# Tuning a Two-Helix Minibinder Against IF-3

Our target was bacterial translation initiation factor IF-3, a protein that helps the small ribosomal subunit begin protein synthesis. The site was an extended surface of strands, loops and a helix, where hydrophobic patches lay among many lysines and arginines.

The target sequence: MEGGNHKVEKFTKGPRVNERITAAKVQLIDETGKNVGVIETFKALNMSRVKGLDLMQVSEREVPVCRIVDYSKYRYMKAKKNKGPKHVSTLKEIRFRPHTDDHDIEVKVGKAKKFLSMGDKVKVTIFFRGRENAFKTEGYKQMEKIKEILADVAKSESPPQLFGKRLIALFVKNK

The 67-residue starting binder: SEEDEDKRAFELLKADVIETFEKSIENNYIMFASIAKEGKPTAEETRDFKAHVAQNEQLIEDVRAAQ

The two are predicted to dock like this:
């Protein structure tokens, strides 16, 4: 009594969900709408299972975009999404080097928390100079440290991004 | 109908995902404008900015095409 009837053609008609996702990696958007970036599909599935949610594929590329979601919510709650006018906020910048010591980090992060409490966005920039290519890994580690320190008051909206010799992340106040 | 509800729900989900990438593009412009205030961006900075925007635009197109 094998379950061969589970592969009816009409079941391949809708979006791919959970184990129906065949890609090795996915571009993941988590349940809060945060862009997590590209991760292995099995990790994305584990994240959705831990939260009791579904992983849904919303594009067809080799590395498809997938969202962690409670899909039943969309069937009954959202007729439309209307955002009010975009709020214009100021952008403050806090700069670091890969070698910035713990005391200087503490001072600059304190400034960042103040700006965030006022409703400003904060751009965190780590500068690499000259032959500092070996310090890119250290820069990413430092950015993660800064994210952890800020986590109780702010979130970054996406993974940090490299612009030439600048590693940049934007932080906004937690809701 | 059940099919109409599924289509609407999927289109709403796609719209939310697209909004995430549209916000990423907006943030890319904010970051690059901030760099430009300090002086002329380098060729490397400009190239990375364009690549980030193009990547998000491609993701949006891919999501729009999903059925």
């Amino acid at each position: 009594m094998e379950g061969g009837n589970h592969k009816v053609e009409k079941f391949t008609k809708g979006p791919r969900v959970n184990e129906r996702i065949t890609a090795a990696k996915v571009q993941l958007i988590d349940e809060t709408g945060k862009n997590v970036g590209v991760i292995e599909t099995f990790k994305a599935l584990n994240m959705s299972r831990v939260k009791g949610l579904d992983l849904m594929q919303v594009s067809e590329r080799e590395v498809p975009v997938c969202r962690i979601v409670d899909y039943s919510k969309y069937r009954y709650m959202k007729a439309k999404k209307n955002k009010g006018p975009k709020h214009v906020s100021t952008l403050k910048e806090i700069r670091f080097r890969p070698h910035t010591d713990d005391h200087d980090i503490e001072v600059k992060v304190g400034k960042a928390k103040k700006f965030l409490s006022m409703g400003d966005k904060v751009k965190v920039t780590i500068f690499f100079r000259g032959r500092e290519n070996a310090f890119k890994t250290e820069g990413y580690k430092q950015m993660e440290k800064i994210k952890e320190i800020l986590a109780d008051v702010a979130k970054s909206e996406s993974p940090p991004q490299l612009f030439g010799k600048r590693l940049i992340a934007l932080f906004v106040k937690n809701k | 109908s059940e099919e109409d509800e599924d289509k609407r729900a999927f289109e709403l989900l796609k719209a939310d995902v697209i909004e995430t990438f549209e916000k990423s593009i907006e943030n890319n412009y904010i970051m690059f404008a901030s760099i430009a205030k300090e002086g002329k961006p380098t060729a490397e900075e400009t190239r990375d900015f364009k690549a980030h925007v193009a990547q998000n635009e491609q993701l949006i197109e891919d999501v729009r095409a999903a059925q």

All the structures and binding effects here were computed, and experiments would be needed to confirm them.

The binder's first helix ran from target Y71 and Y74, past V58, to F163 and R166, and its second helix added contacts alongside. Each variant carried one or two swaps in the binder and was compared with the parent, meaning the best design up to that point.

## R8Y

We begin with binder R8, in the first helix, which only grazed target K78 and A79. Changing it to tyrosine was predicted to impair binding. The ring brushed target A79 and nothing more, and such sparse contacts did not explain the decline.

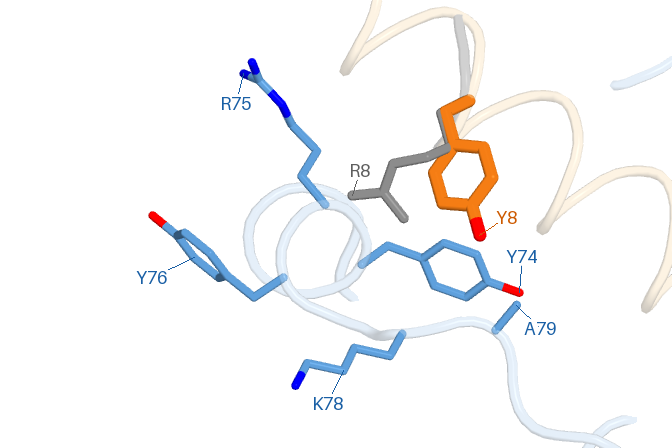
R8Y beside target Y74, R75, K78 and A79, with the old side chain gray, the new one orange and target residues blue. Only one of the repeated predictions is pictured each time, with dashes for its possible hydrogen bonds; a bond that most other predictions lack is treated as absent in the text.

## N27V

Further along that helix, binder N27 hydrogen-bonded to target E157 and rested against L170. With valine there, the modelled interaction got weaker. Valine still met target L170, but its side chain could not form the hydrogen bond, which may have been the cost.

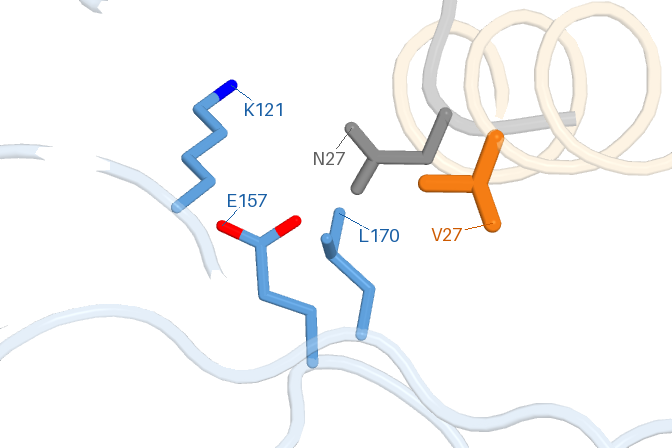
N27V with target K121, E157 and L170.

## N27V/D48S

The same swap then came paired with D48S in the second helix, where binder D48 lay against target F163 and hydrogen-bonded to the backbone of G164. Together they were predicted to be tolerated, and the parent stayed.

This is curious, because V27 hardly reached the target and S48 held no stable contact. The contacts did not explain why the pair fared better than N27V alone, so the bond to target E157 could not be called indispensable.

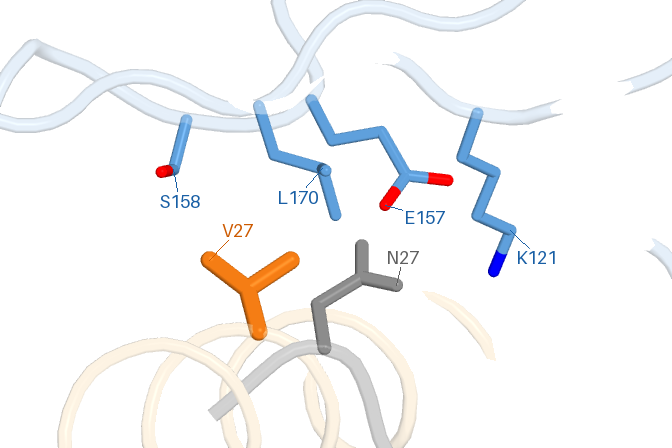
N27V, in the double variant, with target K121, E157, S158 and L170.

## L13I/I30Q

Both swaps here fell in the first helix. Binder L13 nestled among target M56, V58, R67, Y71 and Y74, while binder I30 leaned on target L91. The variant was superior by the score and became the parent.

I13 occupied much the same hydrophobic patch, trading target V58 for V69. Q30 kept the contact with target L91 and added a hydrogen bond to K121, and elsewhere binder E5 gained a salt bridge to target R75. Either a better fit or the added polar contacts could have helped, and this variant could not separate the two swaps.

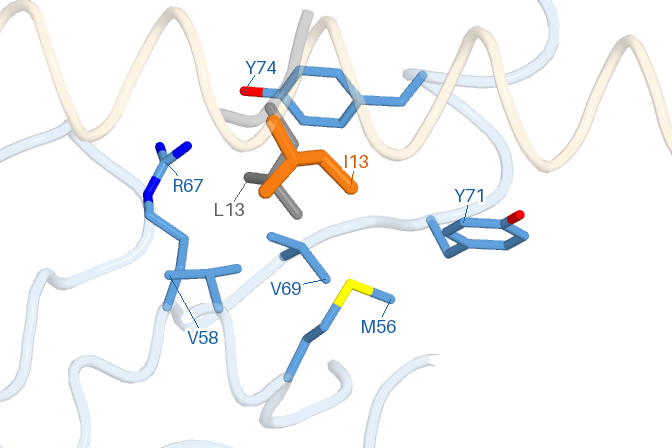
L13I among target M56, V58, R67, V69, Y71 and Y74.

## S34Q/E45K

Binder S34 hydrogen-bonded to target K123, and E45, in the second helix, formed a salt bridge with target R166. Swapping both left the modelled interaction about level, so neither was kept. The binder shifted, and neither new side chain found a lasting partner. Fresh contacts elsewhere, such as binder A66 against target S59, may have offset the losses.

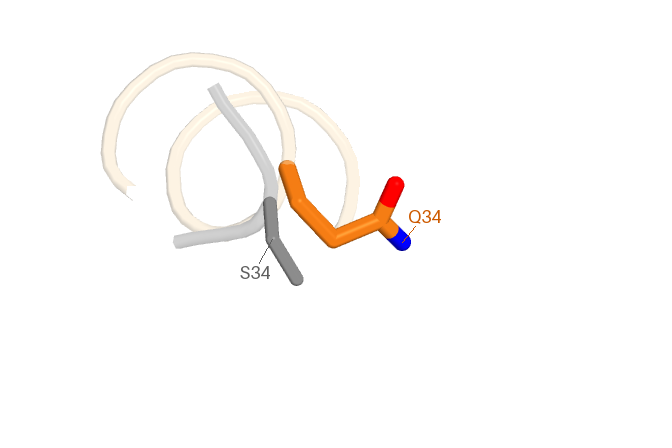
S34Q, with the old binder laid onto the new pose and no target residue near enough to draw.

## E45Y

Now take binder E45 alone, with its salt bridge to target R166, and make it tyrosine. This swap was predicted to be advantageous, and it was carried forward.

The ring settled against target Q161 and F163. Exposed salt bridges compete with water and often contribute little, whereas an aromatic ring can cover nonpolar surface. That would also fit the earlier variant with K45, which lost the bridge at no evident net cost.

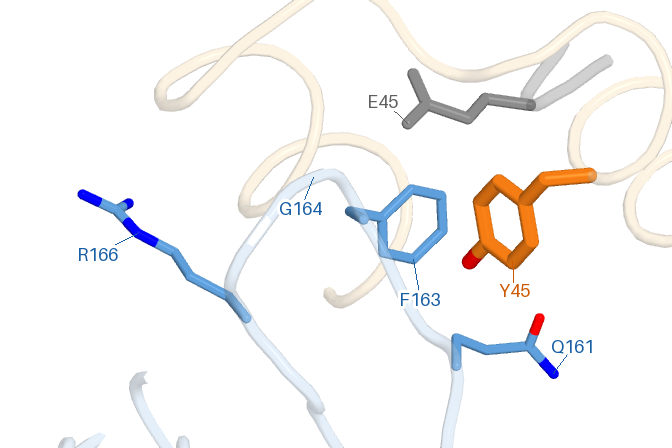
E45Y with target Q161, F163, G164 and R166.

## Q30I

In the new parent, binder Q30 lay against target K121 and hydrogen-bonded to it. Restoring isoleucine was predicted to impair binding. I30 touched target L91, K121 and L170 but made no hydrogen bond, suggesting that a polar partner for the lysine mattered more than extra hydrophobic contact. This isolated a benefit of Q30, although the contribution of I13 remained unknown.

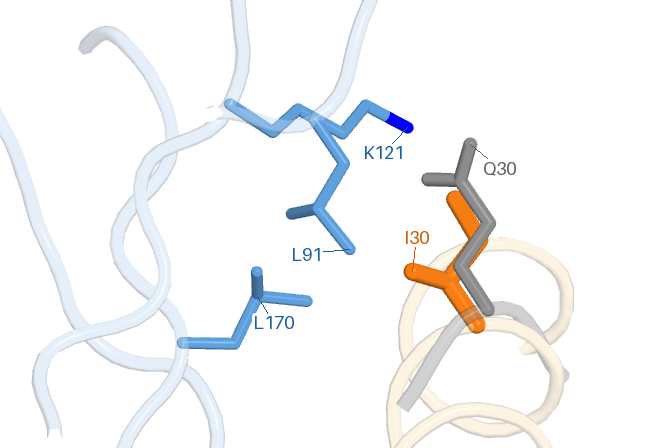
Q30I with target L91, K121 and L170.

## E38D/Y45E

Binder E38 formed salt bridges with target K123 and R166, close to the like-charged E93, and binder Y45 rested on target Q161 and F163. Shortening the first and reverting the second gave a variant inferior by the score.

D38 bridged to target R95 and R166, and E45 recovered its own bridge to R166. Losing the ring was a plausible cause, given what E45Y had done alone, but the shorter acid may have contributed.

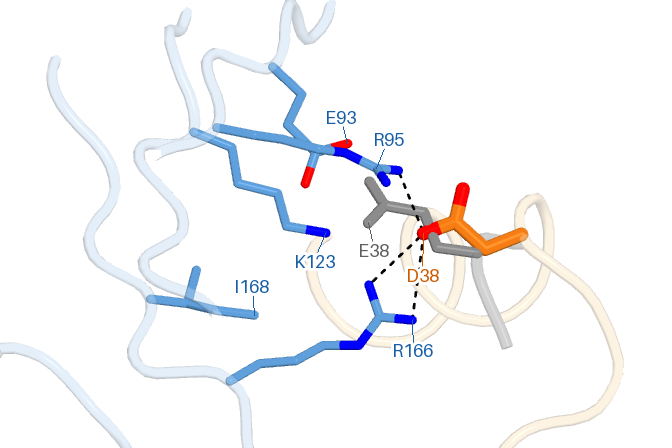
E38D with target E93, R95, K123, R166 and I168.

## A9P

Binder A9 tucked against target Y71, Y74 and R75. Proline in its place was predicted to be severely damaging. It touched the same residues, yet nearby binder E5 and D6 lost contacts with target R75 and P15, respectively. Proline lacks the backbone NH that a helix needs, so it probably distorted this stretch.

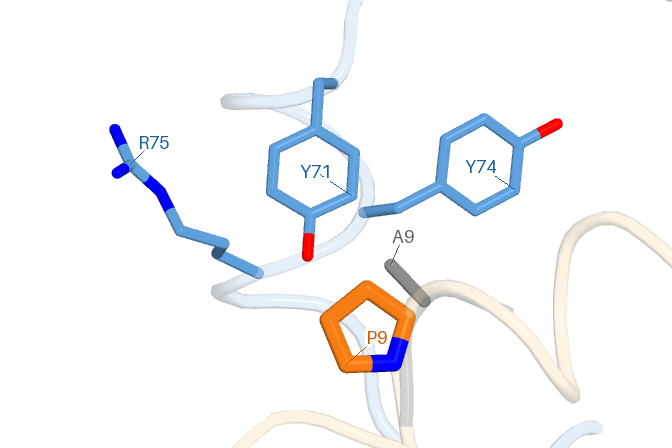
A9P against target Y71, Y74 and R75.

## E5D

One turn earlier, binder E5 lay along target R75 and formed a salt bridge with it. Aspartate was predicted to be tolerated, with no gain to displace the parent. Both interactions survived, so charge seemed to matter more here than length.

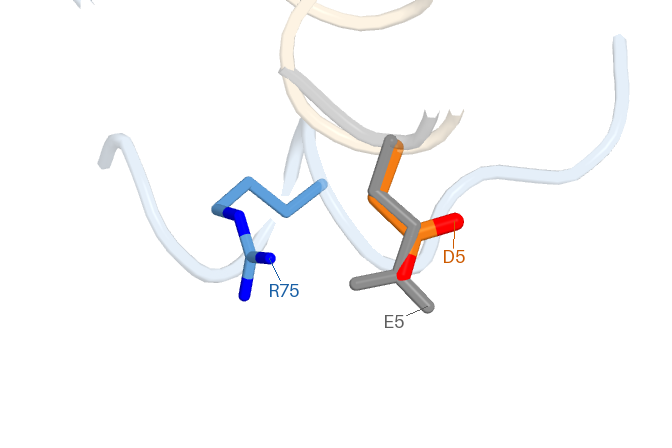
E5D beside target R75.

## V17Q

Binder V17 sat against target V58 and R67. When it became glutamine, the modelled interaction got much weaker.

Q17 hydrogen-bonded to target R67 and reached I29, but both it and binder I13 lost touch with target V58. A longer, polar side chain probably disrupted a snug hydrophobic cluster, at a price the new hydrogen bond could not repay.

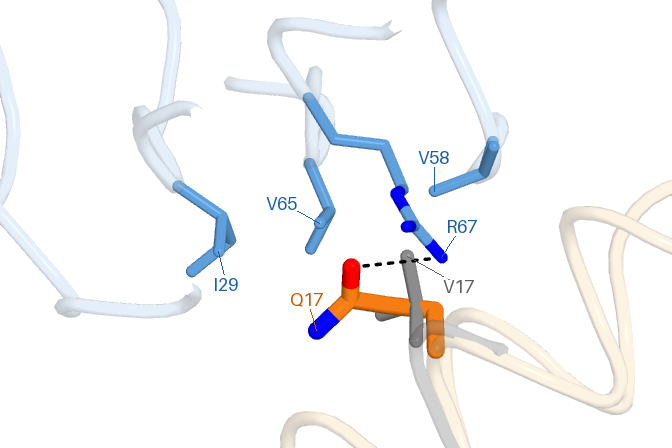
V17Q with target I29, V58, V65 and R67.

## S24D

Binder S24 hydrogen-bonded to target E157. The swap to aspartate was predicted to impair binding. D24 had no stable partner, the binder moved, and its N27 lost hold of target K121. Replacing a hydrogen-bond donor with an acid next to a glutamate likely introduced repulsion.

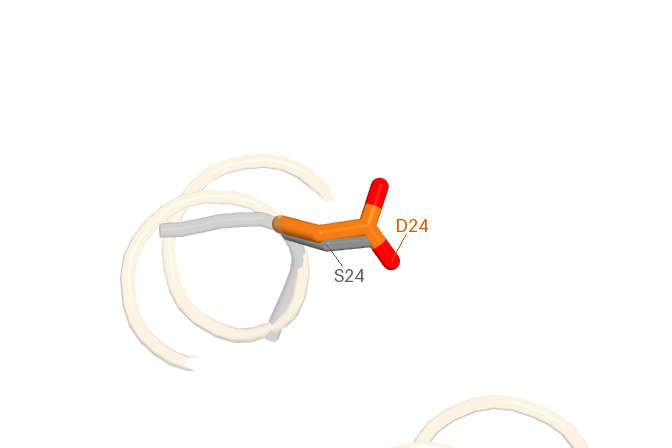
S24D, with the old binder laid onto the new pose and no target residue within drawing range.

## E26R/E38S

These swaps replaced binder E26, which formed a salt bridge with target K121, and binder E38, which paired with target K123 and R166. By the score, the result was inferior.

In a shifted pose, R26 bridged to target E157 but stood near the positive K121, while S38 kept no contact. Removing acids from this basic surface was the likely problem, though the blame could not be divided between the swaps.

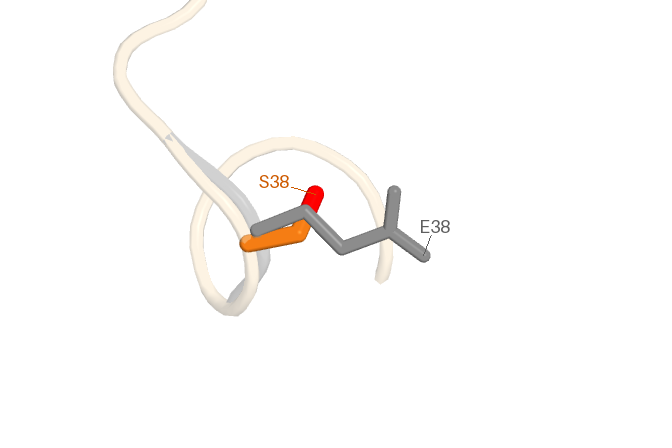
E38S, with the old binder laid onto the new pose and no target residue close enough to appear.

## E19D

Binder E19 had no persistent contact with the target in this parent. Aspartate left the modelled interaction essentially unchanged and was not adopted. It did form a salt bridge with target K175, but that residue ends the chain and may be too mobile or exposed to reward pairing.

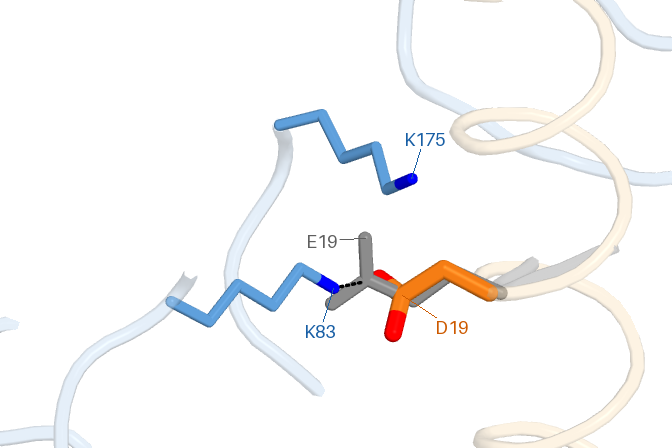
E19D with target K83 and K175.

## E26Y

Back at binder E26, the partner of target K121, this variant introduced tyrosine. The swap was predicted to be damaging.

The ring lay against target K121 and L170 and hydrogen-bonded to E157. However, the binder shifted, and its R8 and L12 lost contact with target M77. Both variants at position 26 removed the salt bridge and changed the pose, suggesting that the acid helped hold the helix in place.

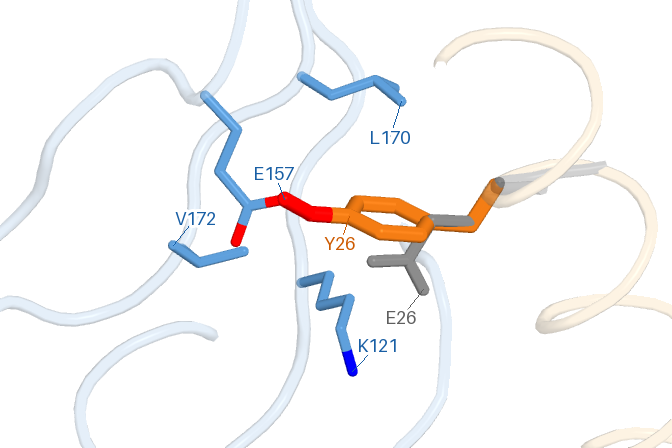
E26Y with target K121, E157, L170 and V172, the old binder laid onto the new pose.

## V63P

Late in the second helix, binder V63 pressed against target V58 and V65. Proline there was predicted to impair binding drastically. No reliable bound arrangement emerged, so its contacts could not be read. Disruption of the helix, and with it a hydrophobic anchor, was a reasonable guess.

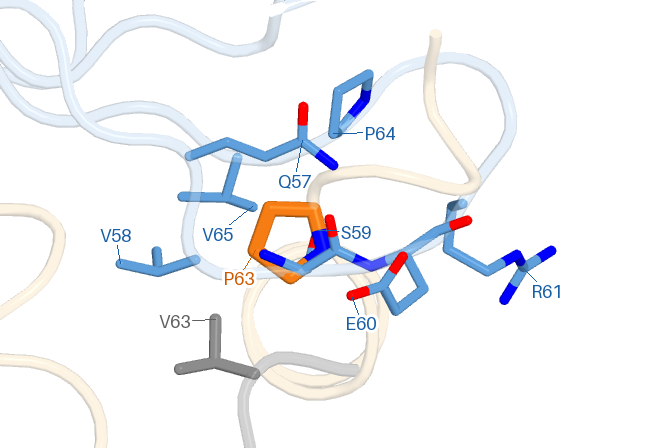
V63P near target V58, S59, R61 and V65, with the variant laid onto the earlier design's pose.

## R8Q/T20S

In this parent, binder R8 hydrogen-bonded to the backbone of target R75 and M77, while binder T20 touched target G33 and hydrogen-bonded to K175. The pair of swaps was predicted to be tolerated, and the parent was retained.

Q8 kept those backbone bonds and added one to target Y74, whereas S20 only skimmed its neighbors. Glutamine could apparently stand in for arginine as a donor, though a gain at one position might have masked a loss at the other.

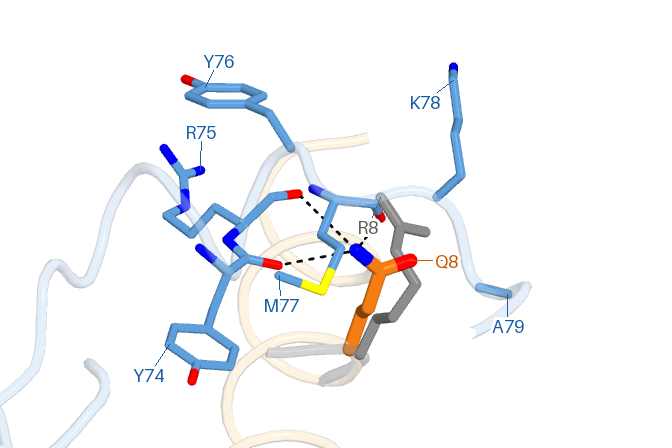
R8Q with target Y74, R75, M77 and K78.

## What the target favors

The best design overall was L13I/I30Q/E45Y. It was far superior to the start by the score, and its interface was predicted with confidence.

Its sequence: SEEDEDKRAFELIKADVIETFEKSIENNYQMFASIAKEGKPTAEYTRDFKAHVAQNEQLIEDVRAAQ

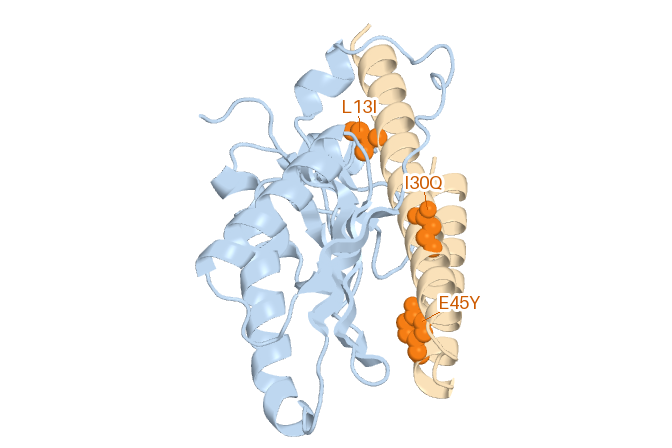
The whole final complex, with the target pale blue, the binder pale orange and the side chains changed from the start shown as orange spheres.

So what should we take away? The predictions favored a hydrophobic core, with binder A9, I13, V17 and V63 covering the surface from target Y71 and Y74 to V58 and V65. They also favored an aromatic ring at binder position 45, against target Q161 and F163.

Around those patches, they favored matched polar partners. Binder E26 and Q30 served target K121, and binder S24 and N27 met target E157, although the evidence for N27 was mixed. Either acid at binder position 5 suited target R75. Binder E38 paired with target K123 and R166, but was never changed alone.

The predictions argued against proline at helical positions 9 and 63, a long polar side chain at 17, an acid at 24, tyrosine at 8 and giving up the acid at 26. New contacts tended not to pay when the packing or pose that supported the rest of the interface was disturbed.